Engineer: The target is a HypC/HybG/HupF family hydrogenase formation chaperone from Pseudomonadota, with this sequence: MCLGVPMKIVSLHGERAFAEALGVRREIGLSLLPQPWPDPGDYVMVHVGYAIERVDATLAEESHTLWQAMEAGRDA

The starting design is an antibody Fv: VH: QVQLVQSGAEVKKPGASVKVSCKASGYTEEIYLIHWVRQAPGQGLEWMGRIIVGFDTKKYAPRLQDRVTMTRDTSTSTVYMELSSLRSEDTAVYYCAREDLESNLYWGQGTTVTVSS VL: DVVMTQSPLSLPVTLGQPASISCKSSQSVQFGEDTTYVNWFQQRPGQSPRRLIYEASNRDSGVPDRFSGSGSGTDFTLKISRVEAEDVGVYYCMQDLQLPHTFGQGTRLEIK

Folding the sequences together gives this model.
Amino acid sequence: MCLGVPMKIVSLHGERAFAEALGVRREIGLSLLPQPWPDPGDYVMVHVGYAIERVDATLAEESHTLWQAMEAGRDA
Amino acid sequence: QVQLVQSGAEVKKPGASVKVSCKASGYTEEIYLIHWVRQAPGQGLEWMGRIIVGFDTKKYAPRLQDRVTMTRDTSTSTVYMELSSLRSEDTAVYYCAREDLESNLYWGQGTTVTVSS
Amino acid sequence: DVVMTQSPLSLPVTLGQPASISCKSSQSVQFGEDTTYVNWFQQRPGQSPRRLIYEASNRDSGVPDRFSGSGSGTDFTLKISRVEAEDVGVYYCMQDLQLPHTFGQGTRLEIK
Repeated sequence: MCLGVPMKIVSLHGERAFAEALGVRREIGLSLLPQPWPDPGDYVMVHVGYAIERVDATLAEESHTLWQAMEAGRDA
Repeated sequence: QVQLVQSGAEVKKPGASVKVSCKASGYTEEIYLIHWVRQAPGQGLEWMGRIIVGFDTKKYAPRLQDRVTMTRDTSTSTVYMELSSLRSEDTAVYYCAREDLESNLYWGQGTTVTVSS
Repeated sequence: DVVMTQSPLSLPVTLGQPASISCKSSQSVQFGEDTTYVNWFQQRPGQSPRRLIYEASNRDSGVPDRFSGSGSGTDFTLKISRVEAEDVGVYYCMQDLQLPHTFGQGTRLEIK
């Protein structure tokens, strides 16, 4: 899959955050992002446990839908 | 195996600038962080900042942000740290340290910078 | 800035005996209930620093098991179960939860 999984920021402190997507909450690193850090409610693309870029909420929701459809298709 | 090789020792006058290079060799990932840490003679370690290779992201320690610039040259796998308006208290060994996304950490050999009148 | 305070600053130890170094942070360097962002570094004379411990208690690759880290919140400890001659050097704690990253003052370990 070429796309990472976009995740919604739940809370953050310093260089770390809790983020959630697809029913899963995980700790991620923010060190790859420019400042200012994202706010709770913002979406970020996550790769190997790190946020790598901010993404628009609409695009993130569309990506989750597409990602879930692709996973369902793989079960065939 | 990753190796970091830094440029050679430098002697500078107050008010000048210094630019220290840090070149990675061996197999390297496309995304990693280069931290700069300095150590004045007989003193402890001071984190100066970092640059992310693979993204356009830099972060400097607030005490130095007006004088430090970190840049990269991806074609040569080299990162540079430039410190301007040098003072005698900037005399130190300057280290680069490479951190990958799996939290492995590798250090350069250090570069001695001496600032004297 | 998060201030990291080490004690003792000088630690003479008899070869083969244990050593313990304390580090206190001016504020919590723990994120959530899981991870504490404290590292321990060793600097042998004339050498670059080497990380021994990350996330308070995890040994870095190639670090002997006589080194261990512990602690949470604001109080951290590095222990060496049996000091060897090669352990001579200066030990630093460091936090990397908040910017700027900050080091303790260092603890000089010597064989007496």

Numbering runs sequentially along each chain, with no antibody scheme. How does the Fv sit?

Analyst: The structures and binding outcomes are all predictions, with no affinity measurements behind them. VH I52, F55 and L101 gather around target L32, while VH R50 forms a salt bridge with target E15. VL F31 lies across target L12, H13, R16, A17, F18 and E27. Nearby, VL Y37 hydrogen-bonds to target R16 and E27, and CDR-L3 runs along the target's turn from H13 to R16.

Engineer: Is VH T57V likely to harm binding?

Analyst: No, it is likely beneficial. The CDR-H2 threonine hydrogen-bonds to the backbone of target L32. Valine, similar in shape but nonpolar, gives up that bond and rests against target L33 and P34, which seems to suit this hydrophobic stretch of loop. This mutant becomes the baseline, the best design so far and the one new substitutions build on.

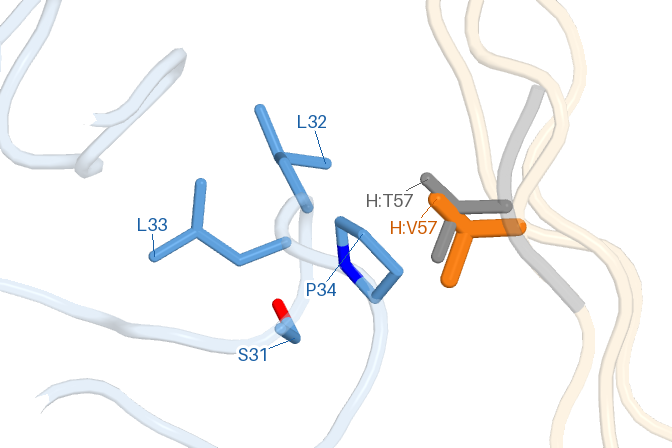
VH T57V, with the old side chain in gray, the new in orange, and target S31, L32, L33 and P34 in blue. Only one of the repeated predictions is pictured each time, with dashes for its possible hydrogen bonds; the description keeps to bonds found in a majority of the models.

Engineer: Does binding rise after VH R50H?

Analyst: No, it is predicted to stay about flat. Histidine in CDR-H2 loses the salt bridge to target E15 and only grazes target S31. Meanwhile VH I31 meets target L32, and VH K59 reaches target W37 and the backbone of target S31, perhaps compensating. The baseline keeps arginine.

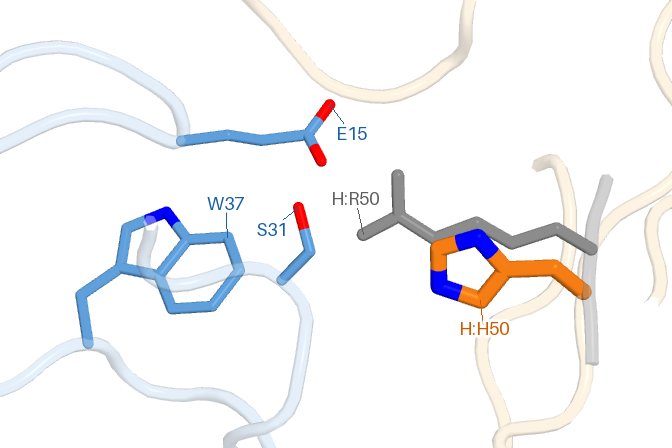
VH R50H beside target E15, S31 and W37.

Engineer: True or false: relative to the baseline, VL L99A would favor binding.

Analyst: False; predicted binding is essentially unaffected. The CDR-L3 leucine touches target E15 and W37, whereas alanine hardly reaches the glutamate. VH K59 loses its packing with target Q35 and VL Q98 its hydrogen bond to target H13, while VH L101 gains target V48. The leucine stays, though its bulk looks dispensable.

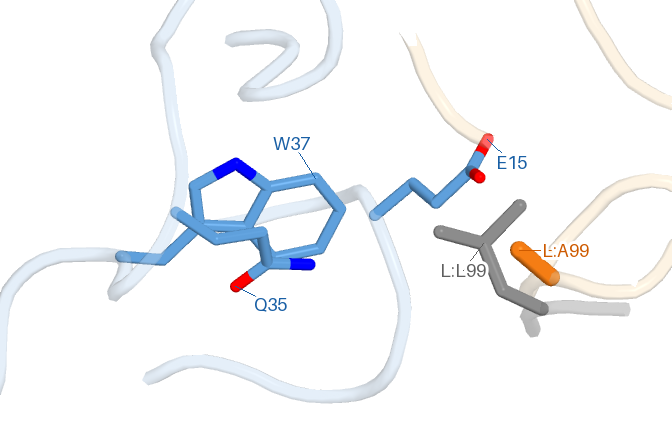
VL L99A near target E15, Q35 and W37.

Engineer: Which direction does binding move with VH V57Q and VL F31N?

Analyst: Sharply downward, in the prediction. Polar amides replace the valine against target L33 and P34 and the CDR-L1 ring covering the patch around target F18. The mutant has no reliable placement, so lost nonpolar packing is only an inference, and neither substitution can be singled out.

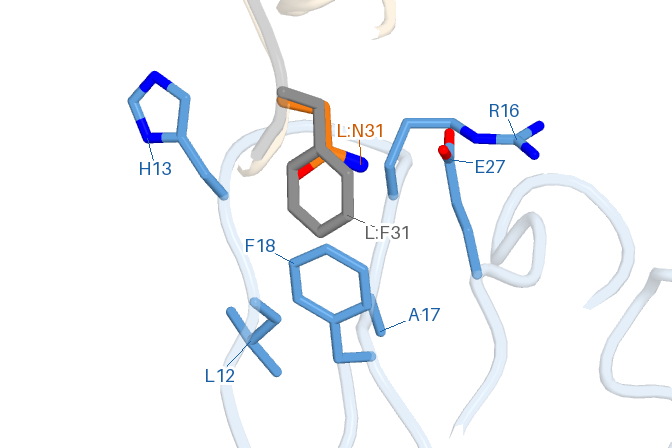
VL F31N laid onto the baseline's pose, with target L12, H13, R16, A17, F18 and E27.

Engineer: Classify VH L101D with VL L99F as affinity-enhancing, affinity-reducing or neutral.

Analyst: It is predicted to be strongly affinity-reducing. In CDR-H3, VH L101 lies against target L32 and Y50, where burying a carboxylate could be costly. Phenylalanine at VL 99 might also crowd target E15 and W37. The new contacts are too uncertain to decide between these explanations.

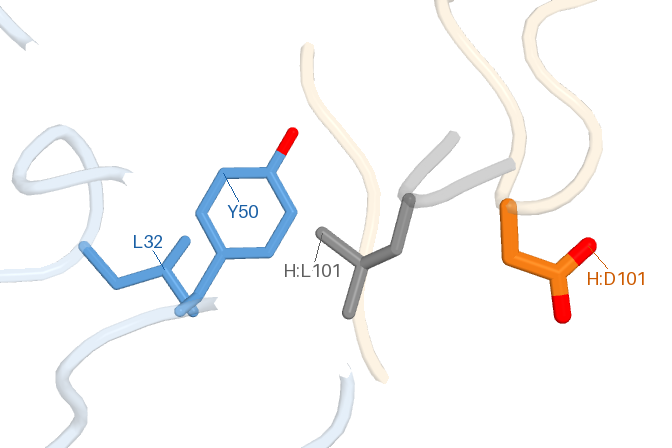
VH L101D overlaid on the baseline's pose, beside target L32 and Y50.

Engineer: Is VL F31W together with VL D96E likely to be harmful?

Analyst: Yes, likely very harmful. Both side chains grow, one on the patch around target R16 and F18, the other in CDR-L3, where aspartate just brushes target E15. Crowding or repulsion between acids could be responsible, but no dependable pose emerges to show either.

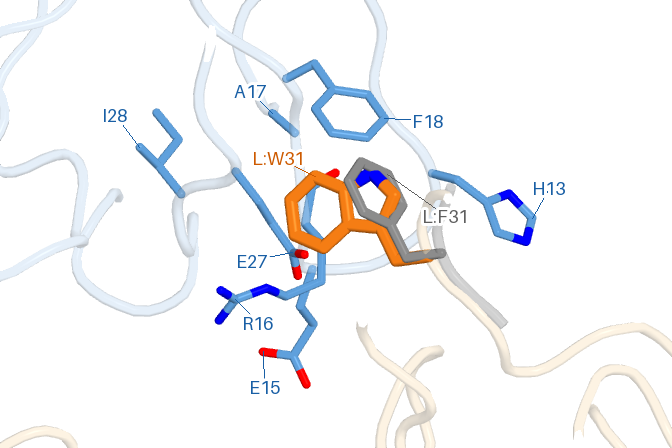
VL F31W placed on the baseline's pose, among target H13, R16, F18 and E27.

Engineer: Determine whether binding rises after VH K59R and VL L99M.

Analyst: No, it is expected to fall. The CDR-H2 lysine hydrogen-bonds to target Q35. Arginine bonds to the backbone of target L33 instead and lies along target P34 and Q35. Methionine keeps target E15 but loses target W37, a loss that alanine tolerates, so the contacts don't clearly explain the decline.

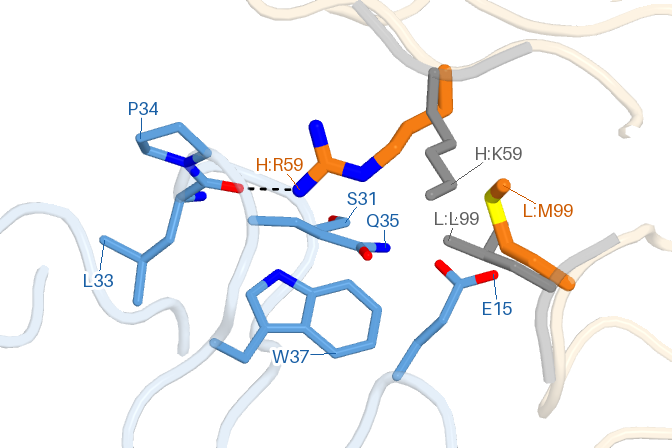
VH K59R and VL L99M with target E15, L33, P34, Q35 and W37.

Engineer: True or false: VH I52L would improve on the baseline.

Analyst: False; it is predicted to disfavor binding. The CDR-H2 isoleucine sits against target L32, and leucine's placement is uncertain. The two match in size and are both hydrophobic, so moving the branch away from the beta carbon may spoil the fit.

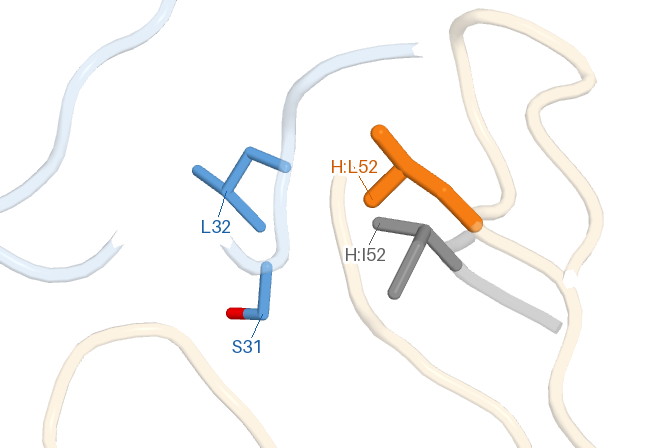
VH I52L next to target S31 and L32.

Engineer: Which way does binding go with VH I31F plus VL F31H?

Analyst: Steeply downward, as modelled. A bulky ring replaces a CDR-H1 isoleucine that skims target L32, and a smaller, more polar ring replaces the phenylalanine spread over target H13, R16 and F18. Either could hurt, and the mutant settles into no trustworthy pose.

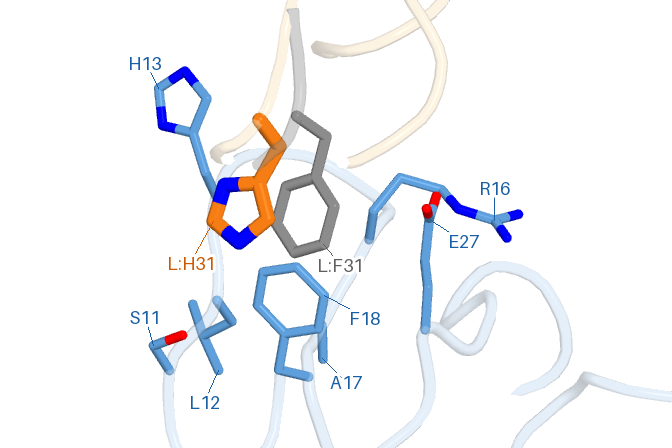
VL F31H superimposed on the baseline's pose, with target L12, H13, R16, F18 and E27.

Engineer: How would you classify VL Y37K for affinity?

Analyst: Strongly affinity-reducing, by prediction. The CDR-L1 tyrosine leans on target R16 and hydrogen-bonds to both it and target E27. Lysine could in principle pair with the glutamate, but it lacks the ring and brings a positive charge near the arginine. That may be the cost, though its position is unresolved.

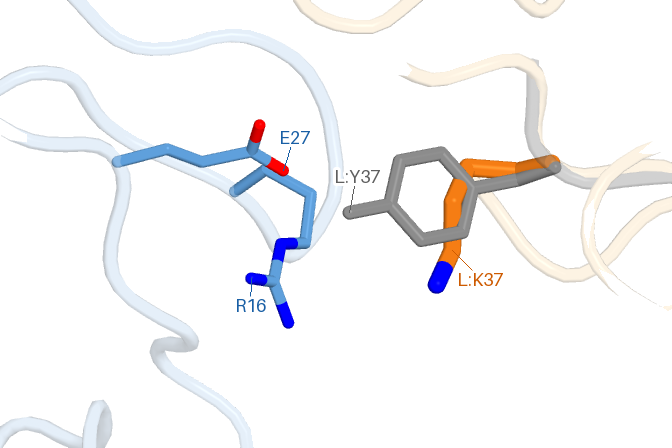
VL Y37K laid onto the baseline's pose, by target R16 and E27.

Engineer: Is VH I31D likely to hurt binding?

Analyst: Yes, likely by a lot, although the isoleucine makes only glancing contact with target L32. The mutant cannot be placed with confidence. A charge may be poorly tolerated at the rim of this hydrophobic cluster, where it could have to shed water.

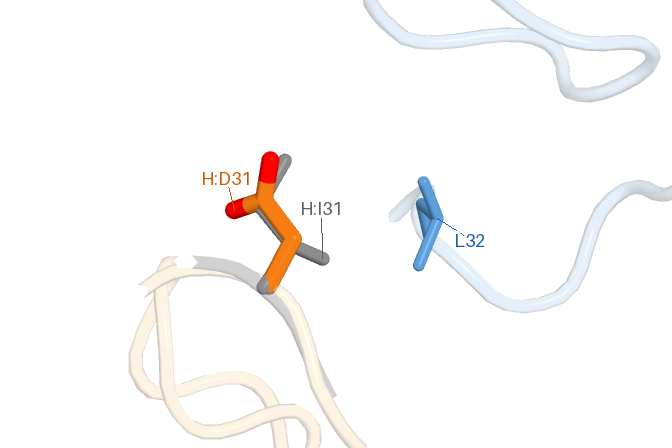
VH I31D overlaid on the baseline's pose, near target L32.

Engineer: Does binding rise with VH I52V?

Analyst: Yes, predicted binding rises greatly, and this mutant becomes the baseline. Valine retains the contact with target L32, while VH I31 now closes on that leucine too and VH L101 reaches target V48. Valine keeps the beta branch that leucine lacks and is one carbon smaller, which plausibly lets the neighboring loops seat more closely.

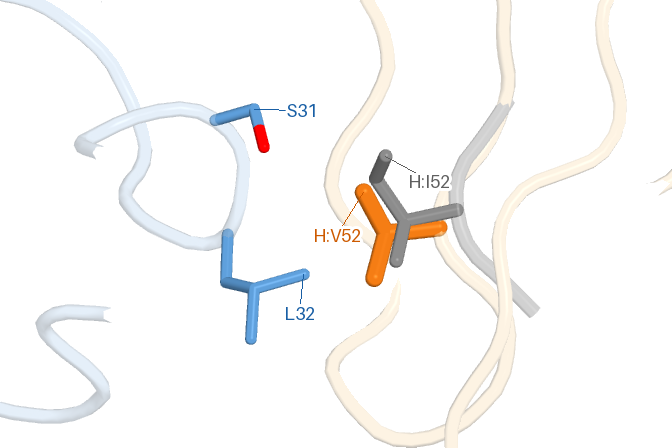
VH I52V alongside target S31 and L32.

Engineer: True or false: VL F31W with VL Y37D would favor binding.

Analyst: False; the pair is predicted to disfavor it heavily. Tryptophan covers much the same patch, adding target S11 and losing target A17. Aspartate trades tyrosine's hydrogen bonds for a salt bridge to target R16, which also gains a bridge from VL E55 and contact with VL T35. However, VL D34 now sits near the like-charged target E27. The new salt bridges apparently cannot offset that repulsion or the changes to the rings.

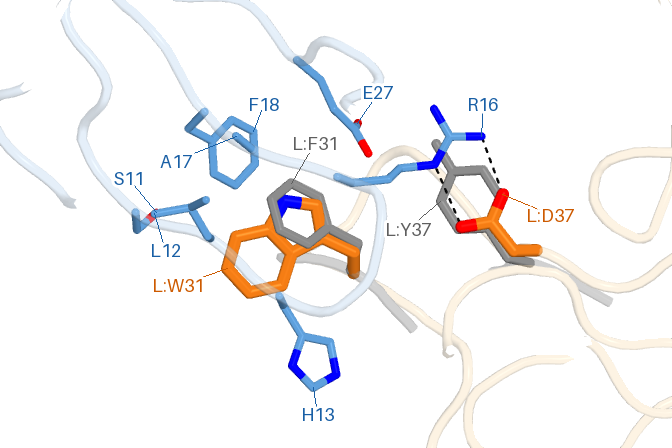
VL F31W and Y37D with target S11, H13, R16, A17, F18 and E27.

Engineer: Which direction does binding take with VH G54L and VL T36N?

Analyst: Upward, as computed, so both enter the baseline. Neither position, in CDR-H2 or CDR-L1, holds a lasting contact with the target before or after, and VH V57 loses touch with target L33. The contacts don't explain the gain, though an effect on loop shape is possible.

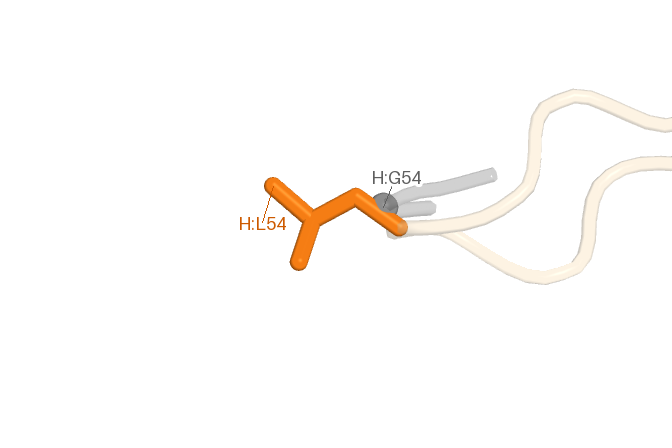
VH G54L, with no target residue close enough to be drawn.

Engineer: Classify the mutant carrying VH F55L and VL H101L.

Analyst: It is expected to be affinity-reducing. The CDR-H2 phenylalanine presses against target L32 and I52, which leucine scarcely reaches. In CDR-L3, the histidine's hydrogen bond to target E15 disappears with nothing in its place. Either loss could account for the drop.

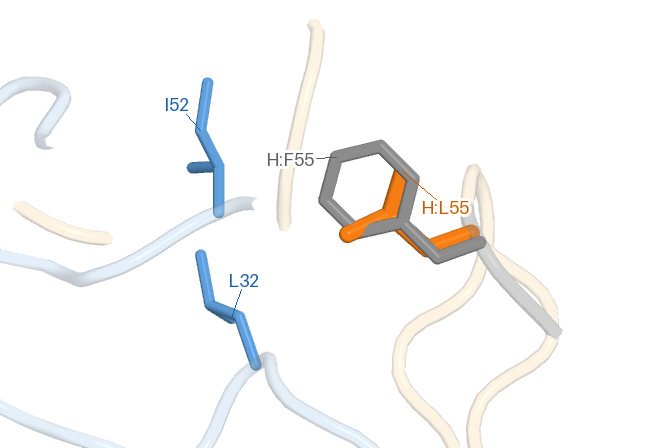
VH F55L facing target L32 and I52.

Engineer: Are VL T35R and Q98H together likely to be harmful?

Analyst: No, likely neutral. Arginine turns threonine's hydrogen bond with target E27 into a salt bridge, but also approaches the positive target R16. Histidine rests on target H13 where glutamine hydrogen-bonds to it. VL L97 picks up target G14 as VL F31 releases target L12. These trades seem to cancel, and the baseline stands.

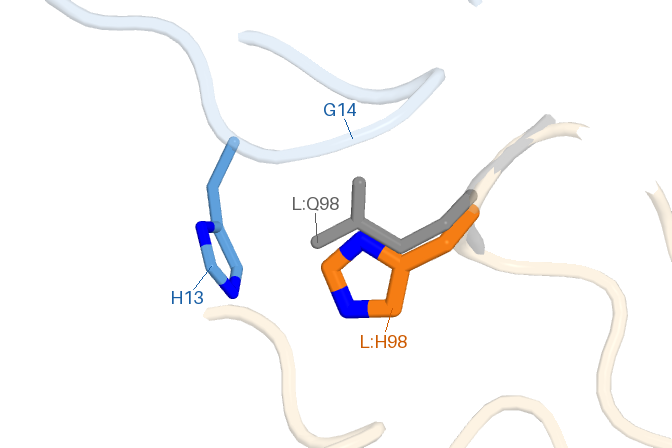
VL Q98H beside target H13 and G14.

Engineer: Determine whether binding rises after VH L54F.

Analyst: No, it stays about flat in the prediction. Neither leucine nor phenylalanine engages the target consistently, so the ring presumably has little to add. Leucine remains.

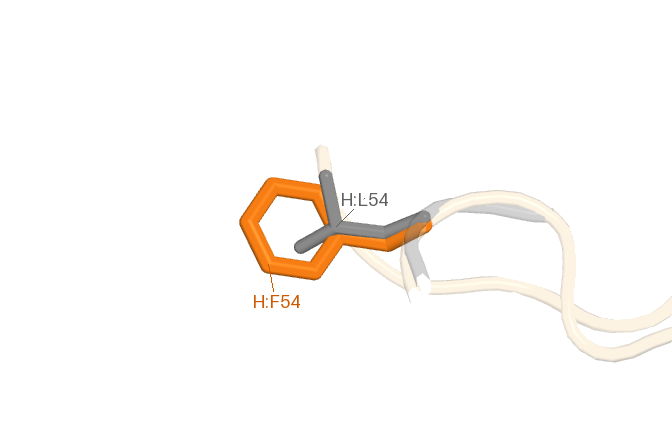
VH L54F, with no target residue near enough to appear.

Engineer: True or false: VL F31N with VL T35V would favor binding over the baseline.

Analyst: False; it is expected to disfavor binding. Asparagine still touches target R16, F18 and E27, hydrogen-bonding to the last, but gives up target L12, H13 and A17. Valine cannot make threonine's hydrogen bond to target E27, and VL Y37 loses its bond to target R16. Reduced coverage and the disturbed polar network may both contribute.

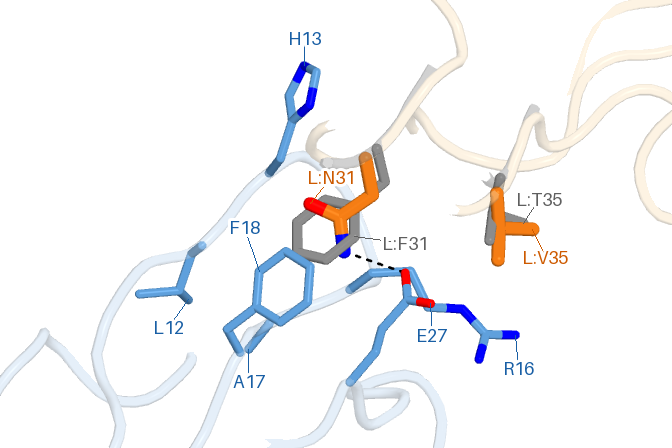
VL F31N and T35V among target L12, H13, R16, A17, F18 and E27.

Engineer: Which design comes out best overall?

Analyst: The one carrying VH I52V, G54L and T57V with VL T36N. It is predicted to bind far better than the starting design, and its interface is modelled with confidence. Its sequence is: VH: QVQLVQSGAEVKKPGASVKVSCKASGYTEEIYLIHWVRQAPGQGLEWMGRIVVLFDVKKYAPRLQDRVTMTRDTSTSTVYMELSSLRSEDTAVYYCAREDLESNLYWGQGTTVTVSS VL: DVVMTQSPLSLPVTLGQPASISCKSSQSVQFGEDTNYVNWFQQRPGQSPRRLIYEASNRDSGVPDRFSGSGSGTDFTLKISRVEAEDVGVYYCMQDLQLPHTFGQGTRLEIK

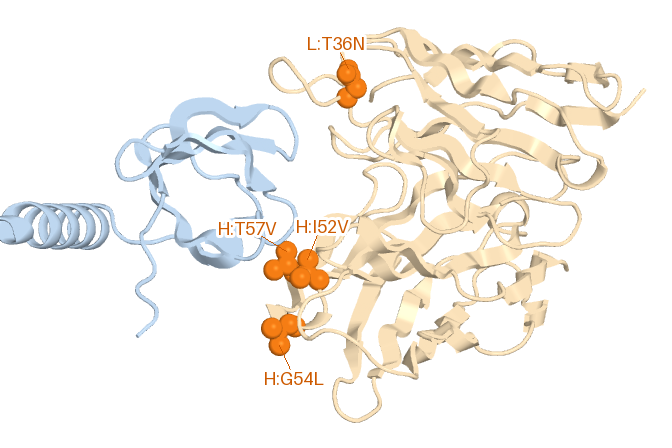
The whole final complex, with the target in pale blue, the binder in pale orange, and side chains that differ from the start as orange spheres.

Engineer: So what does this target want from a binder?

Analyst: The predictions favor a snug hydrophobic cluster around target L32, made of VH I31, L33, V52, F55 and L101, with VH V57 against target P34. Shape matters at VH 52, where valine ranks above isoleucine and leucine below it.

On VL, they favor phenylalanine at 31 and tyrosine at 37 over target R16 and E27, supported by hydrogen bonds from VL T35 to target E27 and VL H101 to target E15. Every mutant replacing VL F31 fares worse, though each carries a second substitution. The evidence for VH F55, VH L101 and VL H101 likewise comes from pairs. There seems to be some latitude at VH 50, VH 54 and VL 99.

The predictions argue against acidic side chains around target L32 and charged replacements for VL Y37. Because target R16 and E27 lie close together, a charge that attracts one risks repelling the other, so well-fitted rings and neutral hydrogen-bonding groups look like the safer choice there.